# A nanobody against a Bacillota L,D-transpeptidase domain

The target is an L,D-transpeptidase (L,D-TPase) catalytic domain-containing protein from Bacillota.

Target sequence: MNPIPQRKIMIRRSSRQIELYDGNQLLACYPCAVGKNATPTPLGNYAVSTKVINPGGAFGTRWLGLSLPDYGIHGTNKPSSIGTQASLGCIRMHNHHVEALYNQVGVGTPVVITE

Starting nanobody: EVQLVESGGGVVQPGRSLRLSCAASGFAIIVGTMHWVRQAPGKGLEWIGNIRMSGRTNYNPSLKSLVTISRDDSTNTLYLQMNSLRAEDTAIYYCARDEGGGGYLTGYFDYWGKGTLVTVSS

The two are predicted to dock like this:
Amino acid sequence: MNPIPQRKIMIRRSSRQIELYDGNQLLACYPCAVGKNATPTPLGNYAVSTKVINPGGAFGTRWLGLSLPDYGIHGTNKPSSIGTQASLGCIRMHNHHVEALYNQVGVGTPVVITE
Amino acid sequence: EVQLVESGGGVVQPGRSLRLSCAASGFAIIVGTMHWVRQAPGKGLEWIGNIRMSGRTNYNPSLKSLVTISRDDSTNTLYLQMNSLRAEDTAIYYCARDEGGGGYLTGYFDYWGKGTLVTVSS
């Protein structure tokens, strides 16, 4: 019998980090890009709403859609932007990092975006 | 490899309707925002409209009553329905994918189709 999943994604907008938790235990931390000052990534409590393999182009190798319409966590074809405020609001990750994250979370996983 | 292939163009009489298709491969059409644009002979590009990841559509106000954009996620295909066609609708029609993510669009497209010619002629 598998335990009830307690996984949660925390996105730290100010430090440009994505944290994966299982309950209170930090499992992984990945650098990310977030929205520019003019097009900020919205703070809030969301959930993974969709998962897509190979979205392609600017979205890289994986897409984890948020319950906030038109926003998601995704890969990139601009890896030099990771760690910066470069996007129009989505959260970018290195492709190998988002692939790892994709395999560890499901639709319904909480996603909290804070400073 | 990403490809966008438009089809459904041809010669059509004024006042008729036409449905264009844009078949996408190498990426999932439900991710990102897809646009239709056109270029009439000797003119610049004119934006027709888009469909967002959410399914919400937006249109060029001058064309809003004449066009409808839709997509079929199961066939990875984008559509443009055009009604009451006029001679000025003669153009090459392109589908394109916006580079933008999130609530904002760039207006710069990372993928373009080759276009399909629509000629409205009596």

Residues are numbered sequentially along each chain, not by an antibody convention. Every structure and every change in binding described here is computed, and none has been measured.

The site is made largely of loops, with some strand residues among them. The target's Val52, Pro55, Phe59 and Trp63 form a hydrophobic patch, which the nanobody meets with Val31 in CDR1, the first of its three binding loops. The target loop running from Asn54 to Phe59 includes Gly56, Gly57 and Ala58, small residues that leave the backbone open to hydrogen bonds. CDR2 faces the target's Asp70, while CDR3 spans the site from the glycine-rich loop to the target's Leu88.

Each design is made from the current lead, the best sequence so far, and is compared with it.

## CDR3 along the glycine-rich loop

The first mutation is Asp110→Glu in CDR3, where the aspartate only grazes the target's Gly57 and Ala58. The design is predicted to bind more tightly and becomes the current lead. Glu110 has no lasting contact of its own at this stage. Instead, the binder's Glu99 settles against Gly57 and Ala58 and hydrogen-bonds to the Ala58 backbone, while its Thr106 leaves the target's Leu88. The benefit may be indirect, through a shift in how CDR3 sits.

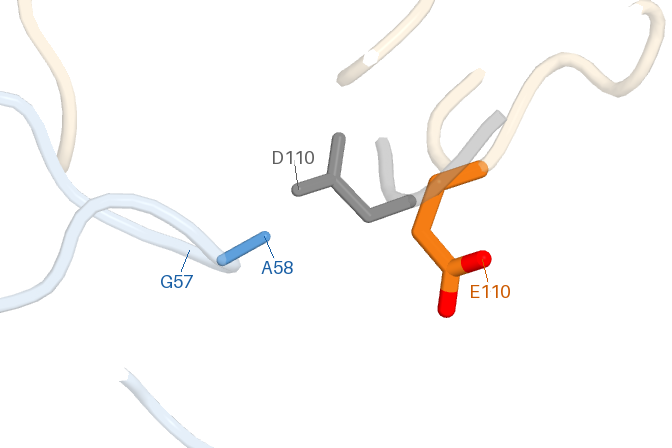
Asp110→Glu is shown with the old side chain in gray, the new one in orange, and the target's Gly57 and Ala58 in blue. The close-ups each come from a single predicted structure, whose polar contacts are dashed; the description keeps to bonds found in a majority of the models.

Glu99→Val replaces that neighbor in CDR3, which lies against the target's Gly57, Ala58 and Phe59 and bonds to the Ala58 backbone. Predicted affinity is higher, and the mutation is carried forward. Val99 touches only Ala58, but the binder's Glu110 takes over the hydrogen bond. The binder's Tyr111 also bonds to the Gly57 backbone, and its Gly26 backbone to the target's Asn54. Removing one of two nearby negative charges may let the other sit more comfortably.

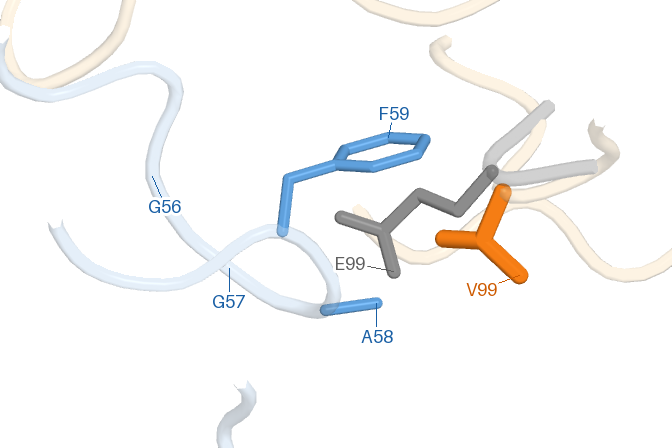
Glu99→Val is shown beside target residues Gly56 to Phe59.

The next design pairs Gly103→Ala with Glu110→Asp. The glycine brushes the target's Tyr71, and the glutamate holds the bond to the Ala58 backbone. This design ranks far worse, so the current lead stands. Both new residues keep those contacts, and the binder's Tyr111 comes to rest on the target's Gly56 and Gly57. However, the binder's Ala28 loses a backbone hydrogen bond with the target's Pro55, and its Met53 leaves the target's Phe59. The nanobody may have shifted, but the cost cannot be assigned to either mutation from this design alone.

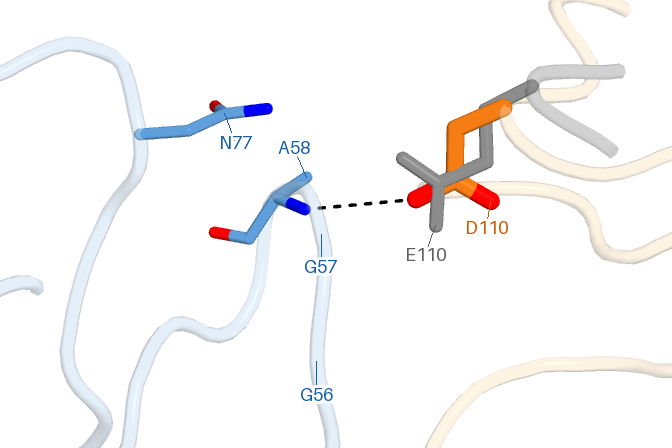
Glu110→Asp is shown with the target's Gly56, Gly57, Ala58 and Asn77.

## Around Asp70 and the hydrophobic patch

Ser54→Arg in CDR2 comes with Gly102→Leu in CDR3. Both original residues use their backbones to hydrogen-bond with the target's Asp70. The pair is predicted to destabilize the complex greatly and is dropped. Arg54 lies against the target's Pro69, Leu102 finds no steady partner, and both bonds to Asp70 disappear, along with one from the binder's Met53. Although arginine could complement an aspartate, one or both larger side chains seem to displace the backbone that was engaging it.

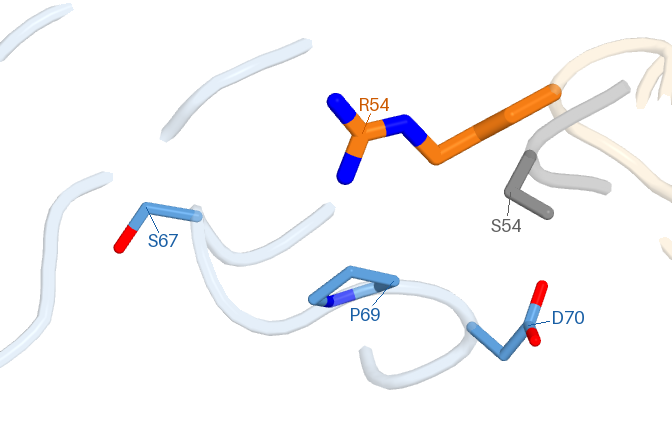
Ser54→Arg is shown near the target's Ser67, Pro69 and Asp70.

Val31→Leu adds a carbon to the CDR1 side chain nestled among the target's Val52, Pro55, Phe59 and Trp63. By the model, this design is far less likely to bind, and valine stays. No reliable placement on the target emerges, so there are no new contacts to interpret. One possibility is that the patch fits a short, β-branched side chain too closely to admit a longer one.

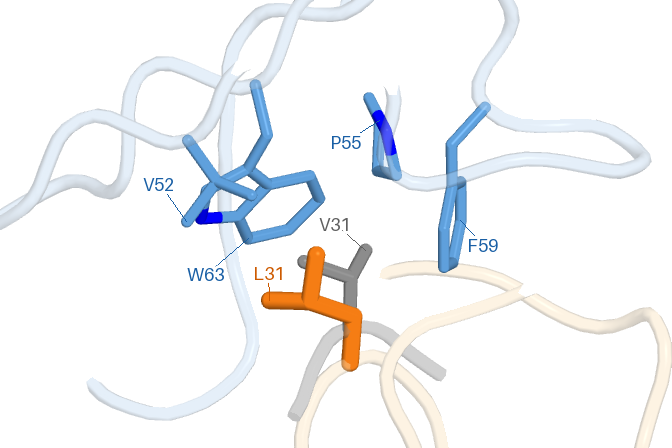
Val31→Leu is shown with the target's Val52, Pro55, Phe59 and Trp63.

## CDR3 near Leu88 and Cys90

Gly100→Thr and Gly101→Asp give side chains to adjacent CDR3 glycines. Gly100 lightly touches the target's Phe59 and Leu88, and Gly101 its Asp70, Leu88 and Cys90. Together the mutations are predicted to stabilize the complex, and both enter the current lead.

Thr100 rests on Leu88. Asp101 fits against the target's Phe59, His74, Ser87 and Cys90, hydrogen-bonds to His74 and the Leu88 backbone, and forms a salt bridge with the target's Arg92. Its own backbone also bonds with those of Leu88, Gly89 and Cys90. These gains apparently outweigh losses at the binder's Gly26, Met53 and Val99. A carboxylate surrounded by polar partners is a plausible reason, and replacing glycines may also stiffen the loop, but this design does not separate the two mutations.

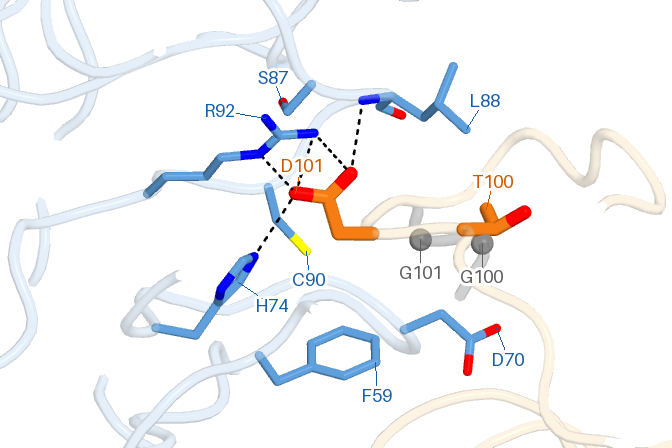
Gly100→Thr and Gly101→Asp are shown with target residues including His74, Leu88, Cys90 and Arg92.

## CDR1 and CDR2 around the hydrophobic patch

Met53→Asp changes a CDR2 residue that lies against the target's Trp63 and Asp70 and bonds to Asp70 through its backbone. Predicted affinity is much lower, and methionine is retained. Asp53 loses these contacts and puts a negative charge close to Asp70, while the binder's Ala28 and Tyr111 lose hydrogen bonds to the glycine-rich loop. Charge repulsion and the loss of nonpolar cover for Trp63 probably both contribute.

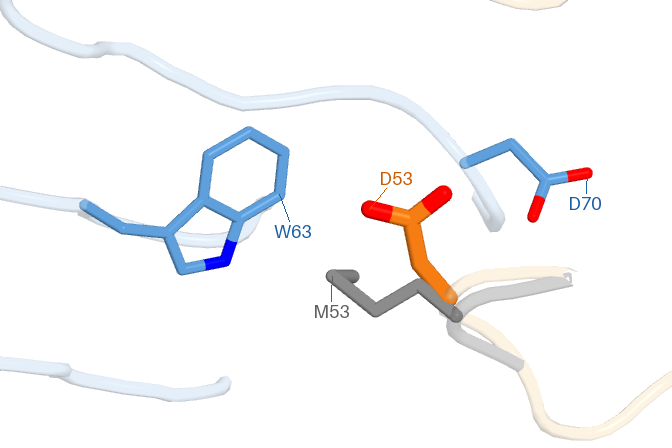
Met53→Asp is shown beside the target's Trp63 and Asp70.

In CDR1, Phe27→Tyr adds a hydroxyl to a ring that skims the target's Asn54, Pro55 and Gly56. The design ranks worse and is set aside. Tyr27 makes firmer contact with Gly56, but the binder's Ala28, Arg97 and Glu110 lose hydrogen bonds to the backbones of the target's Asn54, Pro55 and Ala58, respectively. The added packing seems a poor trade for those bonds.

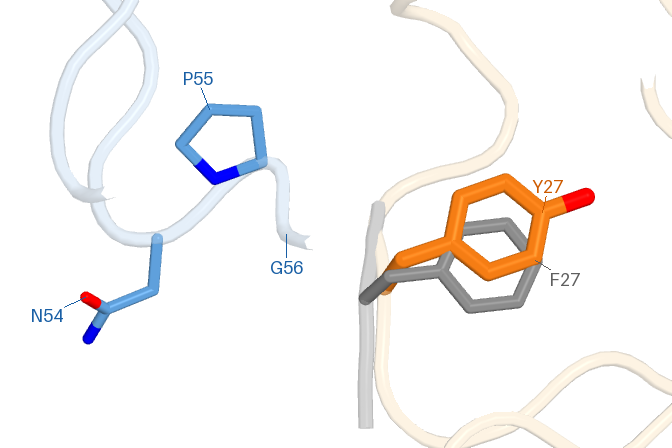
Phe27→Tyr is shown next to the target's Asn54, Pro55 and Gly56.

Val31→Trp puts a large aromatic side chain where valine meets the target's Val52, Pro55, Phe59 and Trp63. It is predicted to bind much more weakly, leaving the current lead unchanged. Tryptophan reaches the same residues, and CDR3 gains contacts with the target's Leu88. Yet the binder's Ala28 loses its backbone bonds with the target's Asn54 and Pro55, and its Arg52 loses a salt bridge with the target's Asp70. Extra bulk probably props the surfaces apart, which would also fit the leucine result.

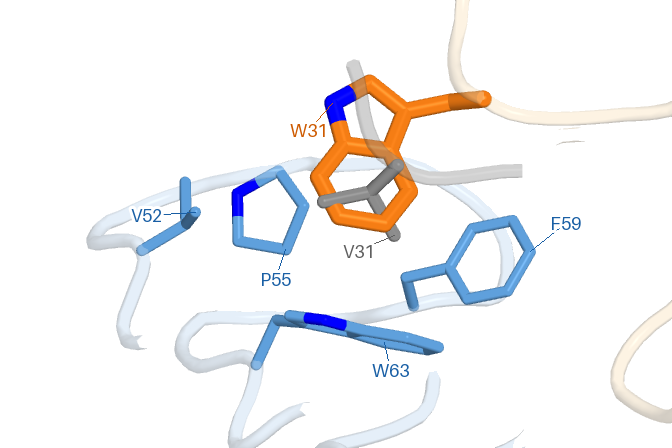
Val31→Trp is shown among the target's Val52, Pro55, Phe59 and Trp63.

## Side chains across CDR3

Asp101→Asn keeps the shape but removes the charge of the residue that engages the target's His74, Arg92 and backbone from Leu88 to Cys90. The model makes binding far less likely, so aspartate remains. Of the aspartate's contacts, Asn101 retains only the packing against Cys90, and new contacts elsewhere in CDR3 do not compensate. Because Thr100 is unchanged, this comparison isolates position 101 and suggests that its negative charge holds the polar network together.

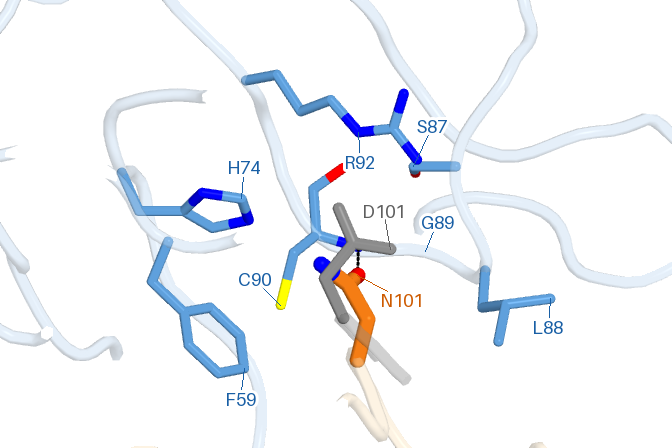
Asp101→Asn is shown with target residues including His74, Gly89, Cys90 and Arg92.

Glu110→Ser shortens and neutralizes the side chain that bonds to the backbone of the target's Ala58. Predicted affinity is far lower, and the mutation is discarded. Serine makes no stable contact, and the binder's Ala28 and Tyr111 lose their bonds to the target's Asn54 and Gly57. Glutamate may therefore steady the nanobody along much of this loop.

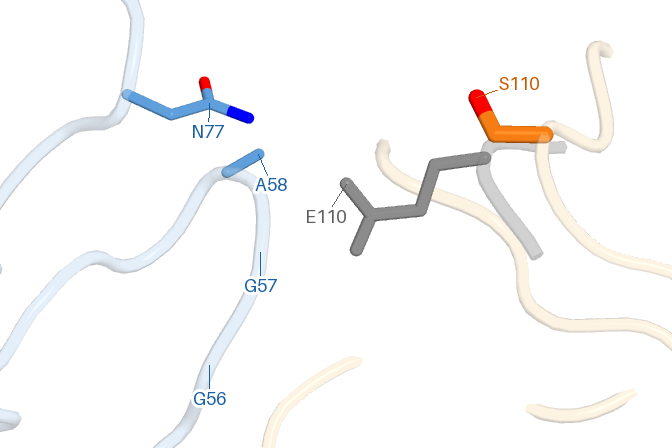
Glu110→Ser is shown with the target's Gly56, Gly57, Ala58 and Asn77.

Gly103→Lys adds a long, positively charged side chain where the glycine backbone hydrogen-bonds to the target's Tyr71. This design ranks better and becomes the current lead. Lys103 lies against Tyr71 in place of that bond. The binder's Gly26 regains its bond to the target's Asn54, while its Ser54 loses one to the target's Asp70. Lysine's methylene chain can cover an aromatic ring, which may explain the gain; no salt bridge from it is seen.

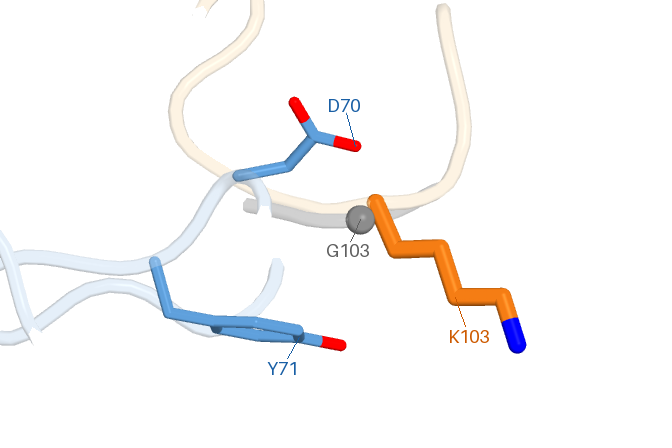
Gly103→Lys is shown beside the target's Asp70 and Tyr71.

Thr100→Leu makes the residue resting on the target's Leu88 larger and more hydrophobic. The design is predicted to bind far more weakly, and threonine is kept. Leu100 still contacts Leu88, but the neighboring Asp101 loses its backbone-to-backbone bond with Leu88 and its packing against the target's Phe59. The smaller, β-branched threonine may be better at leaving Asp101 fully seated.

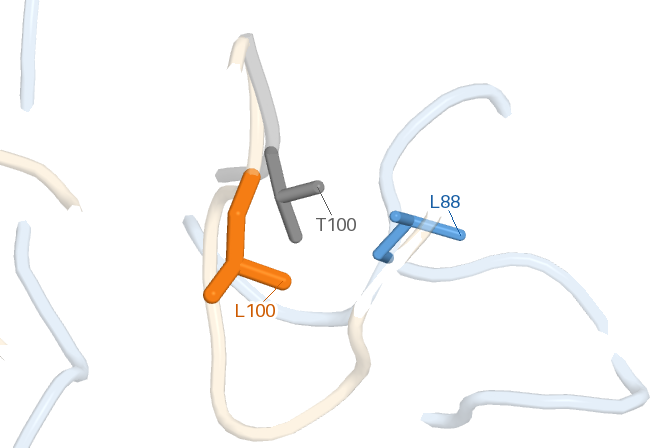
Thr100→Leu is shown against the target's Leu88.

## Facing Pro55 to Phe59

Arg97→Gln alters a residue at the base of CDR3 that lies against the target's Phe59 and hydrogen-bonds to the backbones of its Pro55 and Gly56. The mutation is predicted to destabilize the complex substantially and is not kept. Gln97 only grazes Phe59. CDR1 gains some packing on the loop but loses its bonds to the target's Asn54. Glutamine probably lacks the reach and the spread of hydrogen-bond donors that let arginine engage neighboring backbone carbonyls.

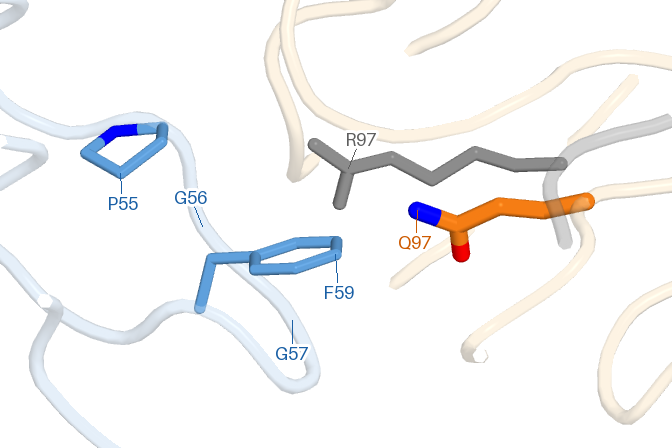
Arg97→Gln is shown with the target's Pro55, Gly56, Gly57 and Phe59.

Gly32→Arg introduces a large, charged side chain in CDR1, where glycine has only a faint contact with the target's Phe59. By the model, the design is much less likely to bind, and glycine stays. The complex is too uncertain for contacts to explain why, though there may simply be no room for arginine beside the binder's Val31.

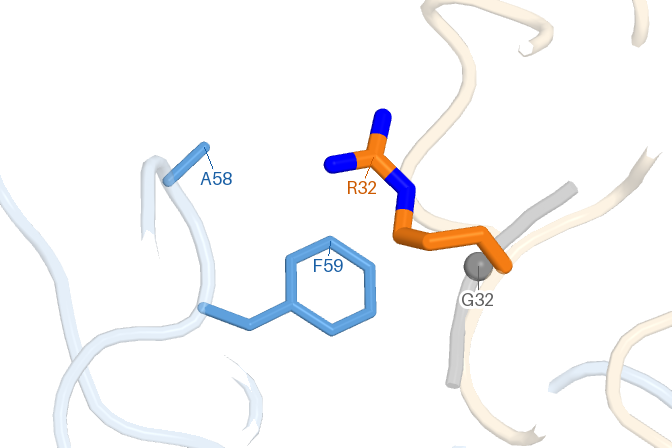
Gly32→Arg is shown near the target's Ala58 and Phe59.

Glu110→Asp, now on its own, removes a methylene from the side chain that lies on the target's Gly57 and bonds to the Ala58 backbone. It ranks far worse, so glutamate is retained. Asp110 scarcely reaches Ala58, and a new salt bridge between the binder's Arg56 and the target's Asp70 does not make up the difference. Since the charge is unchanged, length appears to matter, consistent with glutamate outranking both aspartate and serine here.

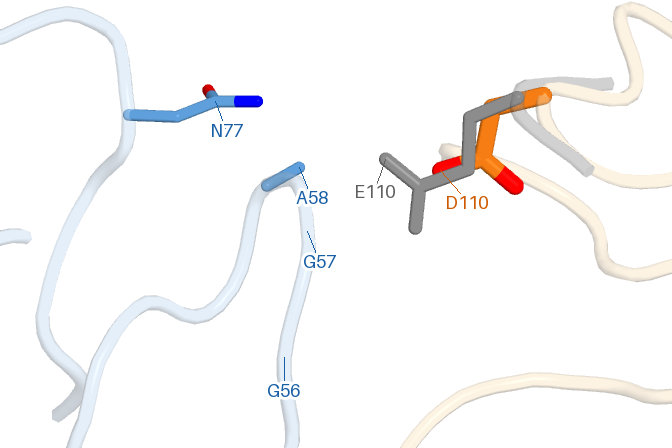
Glu110→Asp is shown beside the target's Gly56, Gly57, Ala58 and Asn77.

## The whole interface

The best design carries Glu99→Val, Gly100→Thr, Gly101→Asp, Gly103→Lys and Asp110→Glu, all in CDR3. It ranks far better than the starting nanobody, and its interface is predicted with confidence.

Final sequence: EVQLVESGGGVVQPGRSLRLSCAASGFAIIVGTMHWVRQAPGKGLEWIGNIRMSGRTNYNPSLKSLVTISRDDSTNTLYLQMNSLRAEDTAIYYCARDVTDGKYLTGYFEYWGKGTLVTVSS

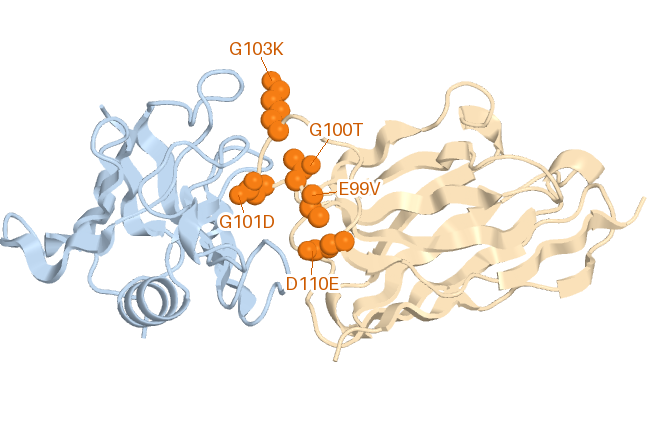
The final complex is shown with the target in pale blue, the binder in pale orange, and the side chains that differ from the start as orange spheres.

The predictions favor a binder that places an aspartate at position 101, among the target's His74, Arg92 and backbone from Leu88 to Cys90. Nearby, they prefer threonine to leucine at 100, against the target's Leu88, and a long lysine at 103, against its Tyr71.

Along the target's glycine-rich loop, they favor hydrogen bonds to exposed backbone, supplied by the binder's Arg97, Glu110, Tyr111 and the backbone of Ala28, with an uncharged valine at 99. At the hydrophobic patch, they favor a compact valine at binder position 31 and a nonpolar methionine at 53, with the binder's Arg52 paired to the target's nearby Asp70.

The predictions argue against extra bulk at binder positions 31, 32 and 100, a hydroxyl on the ring at 27, a negative charge at 53, shorter side chains at 97 and 110, and loss of the charge at 101. On this target, added side-chain contact tends to be predicted unfavorable when it costs hydrogen bonds along the glycine-rich loop or around the binder's Asp101.